The target was the Tat (Twin-arginine translocation) pathway signal sequence from Spirosoma endophyticum.

Target sequence: MTEYNLNKLTRRKLINLAFTSAAFLAEVTQPAFKLELYYFEGHFIEVSYRKKKPVNEAVHWQICTVNHFPDSPDNTNYLTIYLTQITLPMGKMKN

Starting minibinder sequence: MDLERIKDLLVIVERFLSALENIEEKYKSGKISPERAKAFFSFLKRAYEFLVKELDKLPDKDDPDLLEKLRDKIFLFKKIVSRALKEVKSSQ

Folding the sequences together gives this model.
Amino acid sequence: MTEYNLNKLTRRKLINLAFTSAAFLAEVTQPAFKLELYYFEGHFIEVSYRKKKPVNEAVHWQICTVNHFPDSPDNTNYLTIYLTQITLPMGKMKN
Amino acid sequence: MDLERIKDLLVIVERFLSALENIEEKYKSGKISPERAKAFFSFLKRAYEFLVKELDKLPDKDDPDLLEKLRDKIFLFKKIVSRALKEVKSSQ
């Protein structure tokens, strides 16, 4: 998988790829933000969220950014937040 | 302190080894797909790189036996995750 194949995707297409085709790996939830980590064809995809103020009493997460990077030793620093909190989502795993 | 950090890293590598064992068991029993197993093993291979970087940051050693234990665990983790990743790729 070449890096710029994902670079050609719009933000919307990259988000859709993460949610429909990528393997969910990990989640980090903090009071004001949430991060989700996905894996697709030799790339990590990260979706970040910020908490939106309730409009109808329900808490809503709004997607803030989406990033991607190759599965490479050079990019291990981008994984640190997930690795230091390693609680694999075993109960959330789907086949 | 360096001693405290070494102990923290030992806890972390034990968690990675436990996760690796769990994922291997689920893959071999068919409870997760080869693609999901590959994704987790790839993520855990980056966990090895994280451990190496953290090990390299430790200053002069005050407890060589504990540091050797850490290095042995990290090496074991690398061997198992590399084998698991190779096996899942060859089965597809």

Every statement about binding here rests on a prediction, with structures and outcomes alike computed rather than measured.

The first variant carried R46->M, in the binder's second helix, and was predicted to be advantageous. The arginine had lain against target F44, D71, S72, P73 and L79, forming a salt bridge with D71. Methionine gave up that bridge and the contact with P73, kept the other neighbours, and reached target N75 and T76. Nearby, binder K53 gained hydrogen bonds to target T76 and the backbone of P73. A flexible, uncharged chain may have suited this partly hydrophobic site well enough to outweigh the lost charge pair. The variant became the current lead.

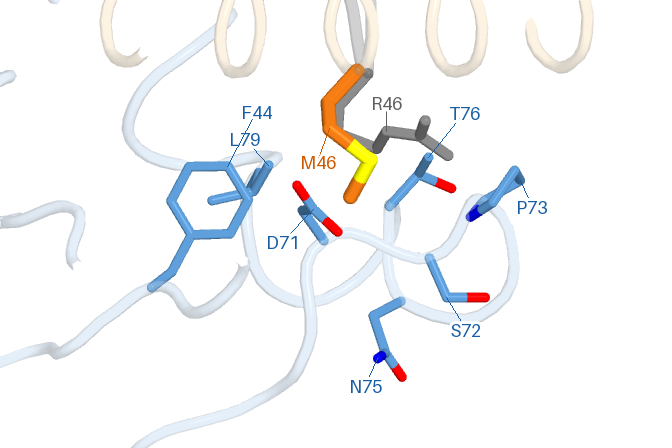
R46->M, with the old side chain in gray, the new one in orange, and target F44, D71, S72, P73, N75, T76 and L79 in blue. Here and below, any dashes link polar atoms that lie close in one sampled model; the discussion ignores those that don't recur across predictions.

In the first helix, F16->I was predicted to be damaging. The phenylalanine had rested on L83, a helical residue of the target, whereas isoleucine only grazed target L88. Binder A47 gained contact with L83, but this did not make up the difference. The shorter, branched side chain probably could not span the distance that the ring had covered, and F16 was retained.

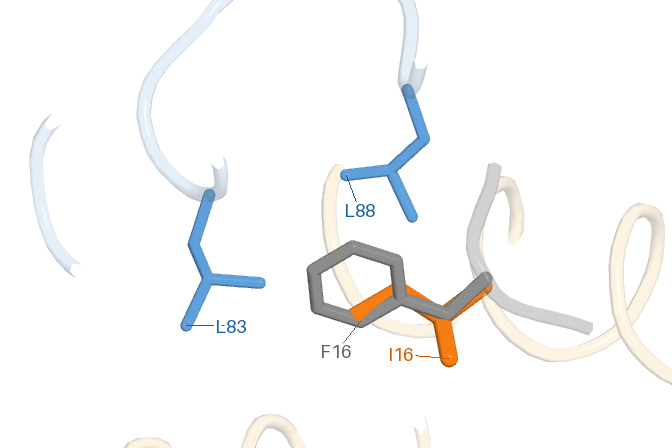
F16->I, shown with target L83 and L88.

The mutation N22->E, also in the first helix, was predicted to be tolerated, leaving the design about level with the current lead. Asparagine and glutamate each made only glancing contact with target M90. The added negative charge apparently found neither a partner nor a conflict at this edge of the interface, and it was not carried forward.

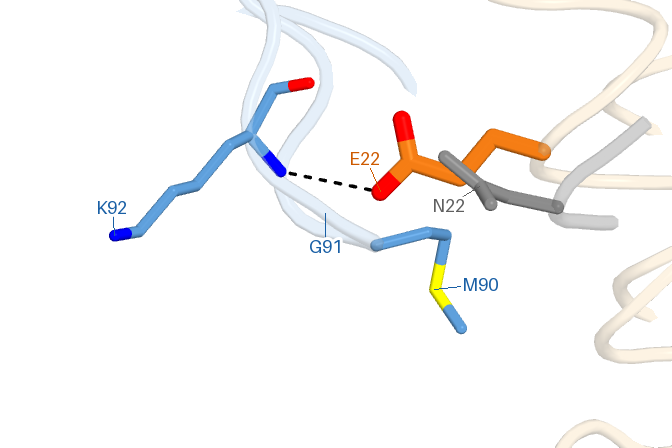
N22->E, shown with target M90, G91 and K92.

A variant combining I12->D in the first helix with R36->M and A47->W in the second was predicted to be severely damaging. In the current lead, binder I12 had brushed target L83 and T84, R36 had hydrogen-bonded to the backbone of target F24, and A47 had just reached L83. The variant could not be placed reliably on the target, so its contacts were unknown. A charge beside a leucine, a lost hydrogen bond and a bulky ring in a small space were all plausible causes, but none could be singled out. All three mutations were dropped.

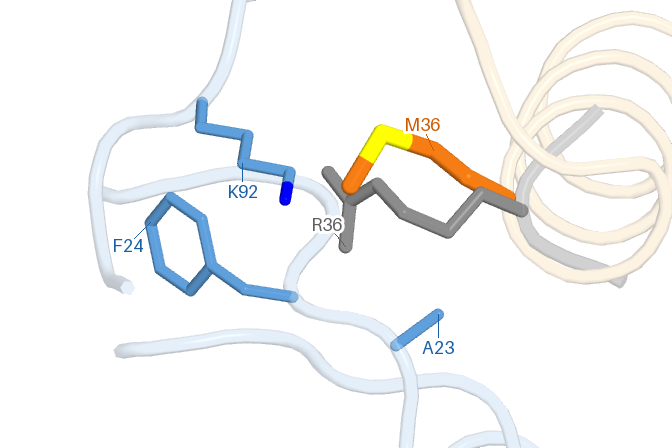
R36->M near target A23, F24 and K92, with the variant laid onto the earlier design's pose.

With M46->F, the prediction was one of severe damage. Methionine had fitted among target F44, D71, S72, N75, T76 and L79, while the phenylalanine variant yielded no trustworthy arrangement of the complex. A rigid ring may have been harder to accommodate than a flexible chain in this particular binder, although there were no new contacts by which to check that idea. The current lead kept M46.

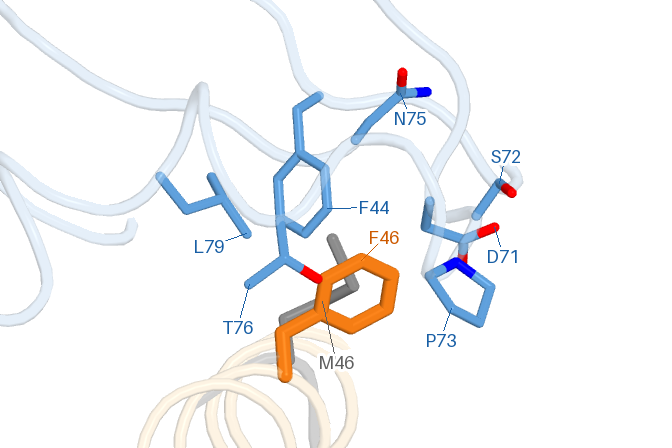
M46->F, shown with target F44, D71, S72, P73, N75, T76 and L79.

Back in the first helix, N22->H was predicted to be damaging. Histidine settled against target M90, which asparagine had scarcely reached, so the contacts did not explain the loss. Closer contact with the target was evidently no guarantee of a better design, and N22 stayed.

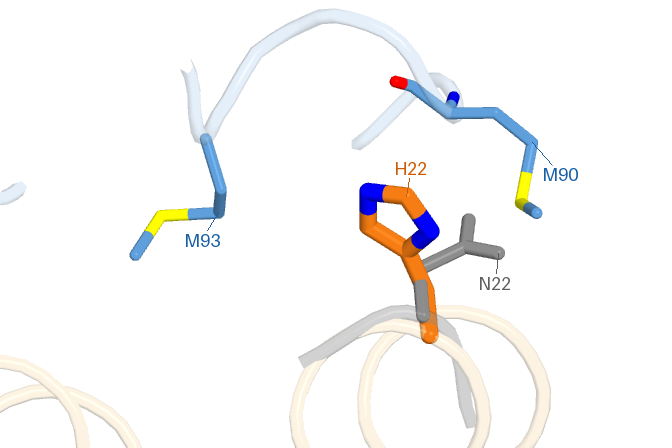
N22->H, shown with target M90 and M93.

The second-helix mutation A47->F also came out as damaging in the prediction. Where alanine had only skimmed target L83, phenylalanine pressed against L79, L83 and I86. Its neighbours changed partners too: binder F50 gained target T80, and binder F43 gained target A26 but lost L83. The new ring may have won its contacts by displacing F43 from a more favorable position. Alanine was kept.

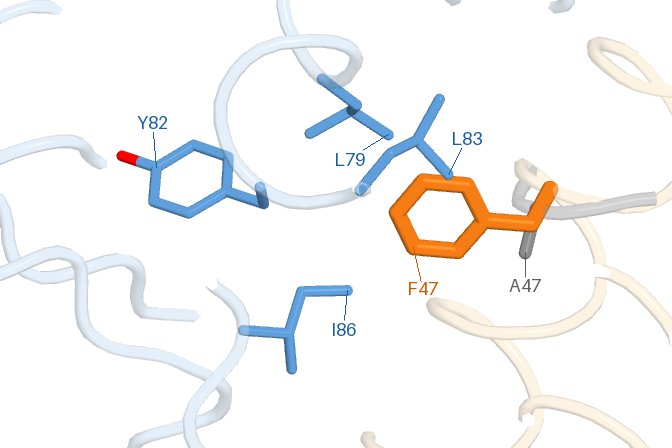
A47->F, shown with target L79, Y82, L83 and I86.

In the same helix, L44->Q was predicted to be strongly damaging. The binder's leucine had made only marginal contact with target L88, and glutamine made no consistent contact with the target. So small a change at the interface hardly accounted for so large an effect. One possibility was that the leucine helped hold the binder's own helices together, a role for which a polar amide is poorly suited. The mutation was discarded.

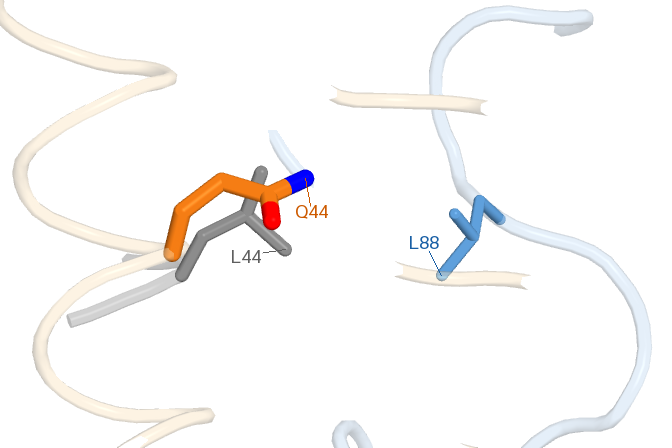
Binder mutation L44->Q, shown with target L88.

The variant bearing M46->L was predicted to be heavily damaged as well. Leucine preserved the contacts with target F44, D71 and L79 but lost those with S72, N75 and T76. The two side chains are similar in size and both are hydrophobic, but leucine branches and has less reach. Shape therefore seemed to matter at this site beyond hydrophobicity alone, and methionine remained in the current lead.

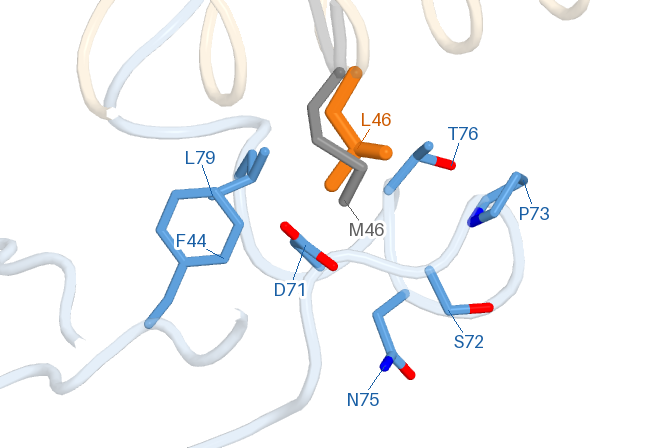
M46->L, shown with target F44, D71, S72, P73, N75, T76 and L79.

Taken together, M1->S at the binder's amino terminus and S42->I and E49->L in the second helix were predicted to be advantageous. Position 1 had no lasting contact with the target before or after. At position 42, isoleucine gave up the serine's hydrogen bond to target Y39, stayed against that residue, and extended to target D71. At position 49, leucine kept the glutamate's contact with target P73 and added T76.

The two helical mutations placed nonpolar side chains about a turn to either side of binder M46, plausibly making a more continuous hydrophobic face. Their separate contributions, and that of M1->S, could not be distinguished. All three were carried forward, and this variant became the current lead.

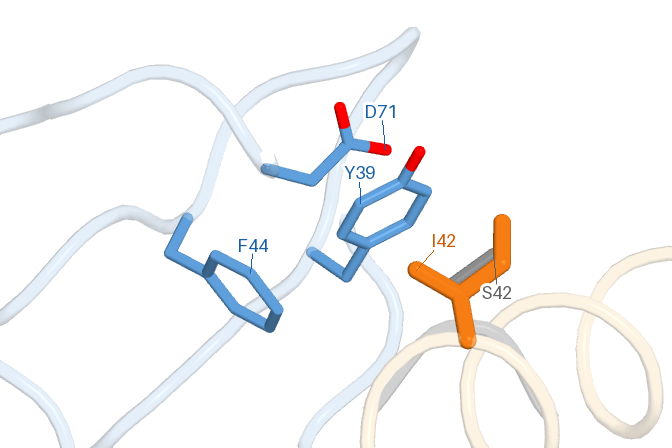
S42->I, shown with target Y39, F44 and D71.

On this new background, M46->F was tried again and was predicted to be tolerated, with no clear gain or loss. Phenylalanine retained the methionine's contacts with target F44, D71, S72, T76 and L79 and added P73. Elsewhere, binder F50 gained target T84, while binder I42 lost D71 and binder F43 lost target F44 and I86. These gains and losses may have roughly cancelled. Since the same mutation had earlier been severely damaging, its effect depended on the rest of the binder, perhaps because the new flanking residues steadied the helix on the target. The current lead still kept methionine.

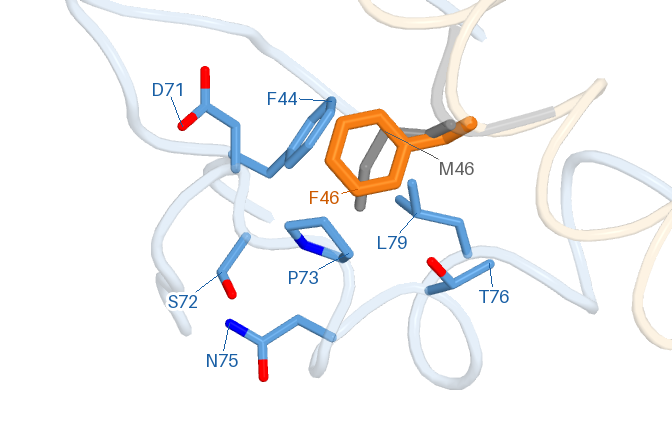
M46->F, shown among target F44, D71, S72, P73, N75, T76 and L79.

The combination of I12->V in the first helix with A39->M and F40->W in the second was predicted to be very damaging. Valine, like isoleucine, only grazed target L83. Binder M39 kept the alanine's contact with target Y39 and added A23, while W40 kept the phenylalanine's contacts with target L25 and P89 and added M93. However, binder F16 lost target I86, and binder F43 lost target Y82. Extra bulk against the target's strands may have disturbed the fit farther along the interface, though no single mutation could be blamed. None was retained.

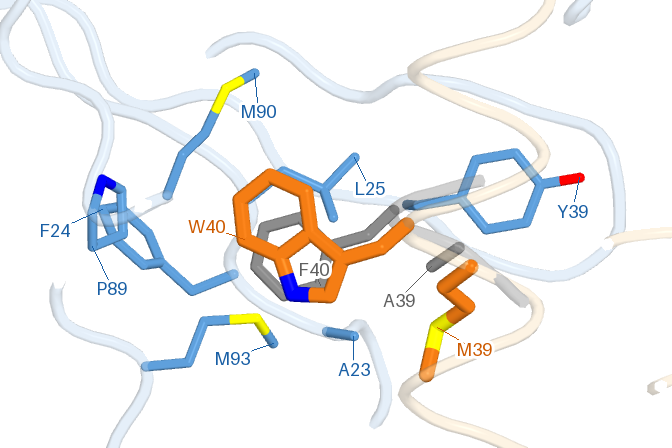
F40->W and A39->M, shown with target A23, F24, L25, Y39, P89, M90 and M93.

For I12->Y alone, the prediction was advantageous. Isoleucine had lain at the fringe of target L83, whereas tyrosine rested against T84. About a turn along the first helix, binder R15 gained hydrogen bonds to the backbone of target Q85 and I86, although binder F16 and F43 both lost contact with I86. The longer aromatic side chain probably bridged a gap to the end of the target helix, and may have helped position R15 for those bonds. This variant became the current lead.

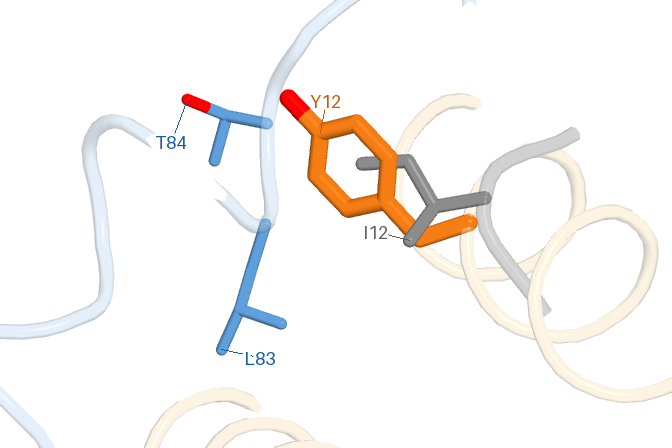
I12->Y, shown with target L83 and T84.

Repeated in the presence of Y12, F16->I was again predicted to be damaging. The ring's contact with target L83 gave way to an isoleucine contact with I86. Binder Y12 also lost target T84, and R15 lost both its packing against I86 and its hydrogen bond to the Q85 backbone. In both backgrounds, then, isoleucine failed to replace phenylalanine on L83, which suggested that the ring helped seat the first helix. F16 was kept.

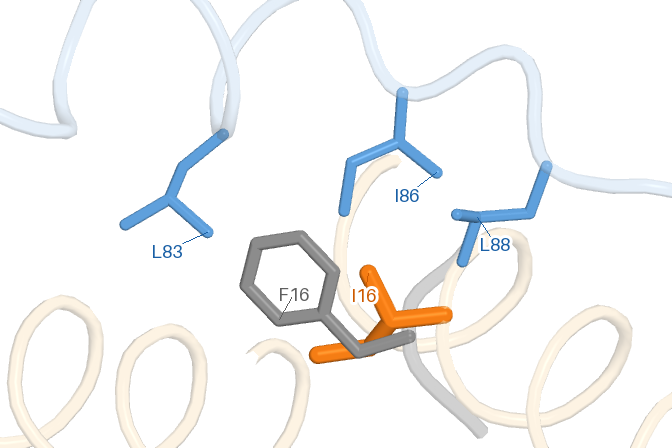
F16->I, shown with target L83, I86 and L88.

In the second helix, F43->S was predicted to be severely damaging. The phenylalanine had joined several parts of the target, touching L25, L37 and F44 in the strands, Y82 and L83 in a helix, and M90 in a loop. With serine, no dependable placement of the binder emerged. A small hydroxyl-bearing side chain presumably left this hydrophobic pocket unfilled and removed a central anchor. The current lead was unchanged.

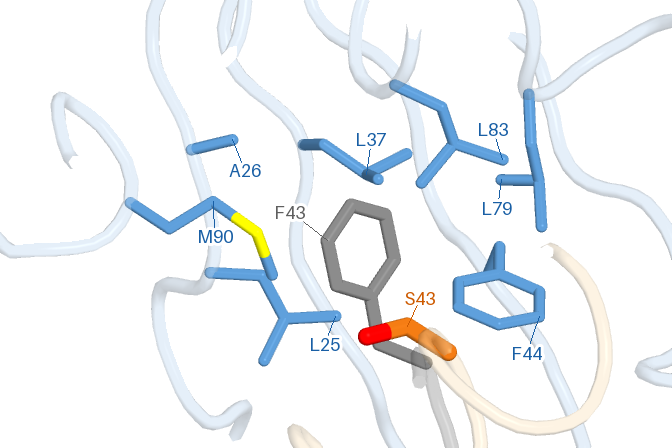
F43->S, shown with target L25, A26, L37, F44, L79, L83 and M90.

A variant joining Y12->D, R36->Y and M46->R was predicted to be strongly damaging. Aspartate lost the tyrosine's contact with target T84 and found no stable substitute. At position 36, where arginine had only brushed target A23, F24, K92 and M93, tyrosine lay against A23 and M93 and hydrogen-bonded to the F24 backbone. The restored R46 hydrogen-bonded to the backbone of target D71 and touched P73 and L79, but lacked the methionine's contacts with F44, S72 and T76.

Binder L49 also lost target T76, and K53 lost its hydrogen bonds to T76 and P73. This agreed with the earlier preference for methionine over arginine at position 46, but the damage could not be divided among the three mutations. The variant was set aside.

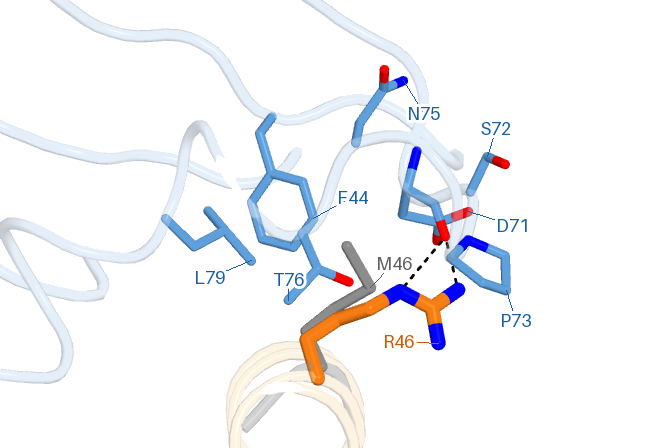
M46->R, shown with target F44, D71, S72, P73, N75, T76 and L79.

The best design overall was the one that carried M1->S, I12->Y, S42->I, R46->M and E49->L. It was predicted to bind far better than the starting design, and its interface was modelled with confidence.

Final sequence: SDLERIKDLLVYVERFLSALENIEEKYKSGKISPERAKAFFIFLKMAYLFLVKELDKLPDKDDPDLLEKLRDKIFLFKKIVSRALKEVKSSQ

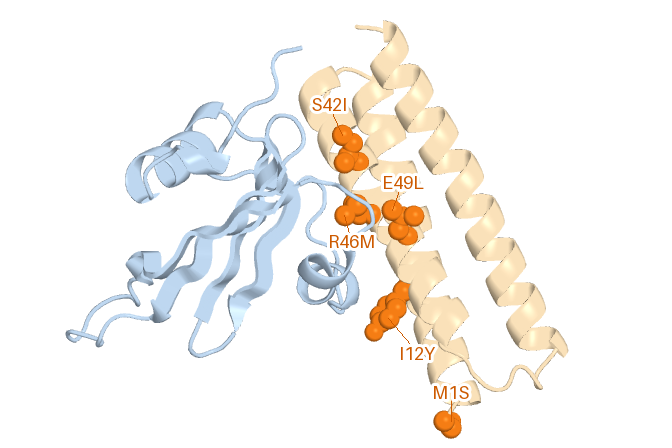
The whole final complex, with the target in pale blue, the binder in pale orange, and the side chains that differ from the start as orange spheres.

Against this target, the predictions favored a largely hydrophobic face on the binder's second helix, centered on a phenylalanine at 43 in the pocket formed by target L25, L37, F44, Y82, L83 and M90. At 46 they favored a long, uncharged side chain reaching from target F44 to T76, with methionine the dependable choice and phenylalanine acceptable only in the later background. Isoleucine at 42 and leucine at 49, tested only as part of a group, extended this face over target Y39, D71, P73 and T76. Binder F40 covered target L25 and M90, and binder F50 met L83. On the first helix, the preference was for aromatic rings at 12 and 16, against target T84 and L83 respectively. Binder R15 and K53 bordered the hydrophobic surface with hydrogen bonds, mostly to the target's backbone.

The predictions disfavored serine at binder position 43, glutamine at 44, leucine or arginine at 46, isoleucine at 16, histidine at 22 and a large ring at 47. Aspartate at 12 and added bulk at 39 and 40 were suspect too, although they appeared only in combinations. Larger side chains fared best where they extended the binder's reach while leaving F16 and F43 seated against target L83.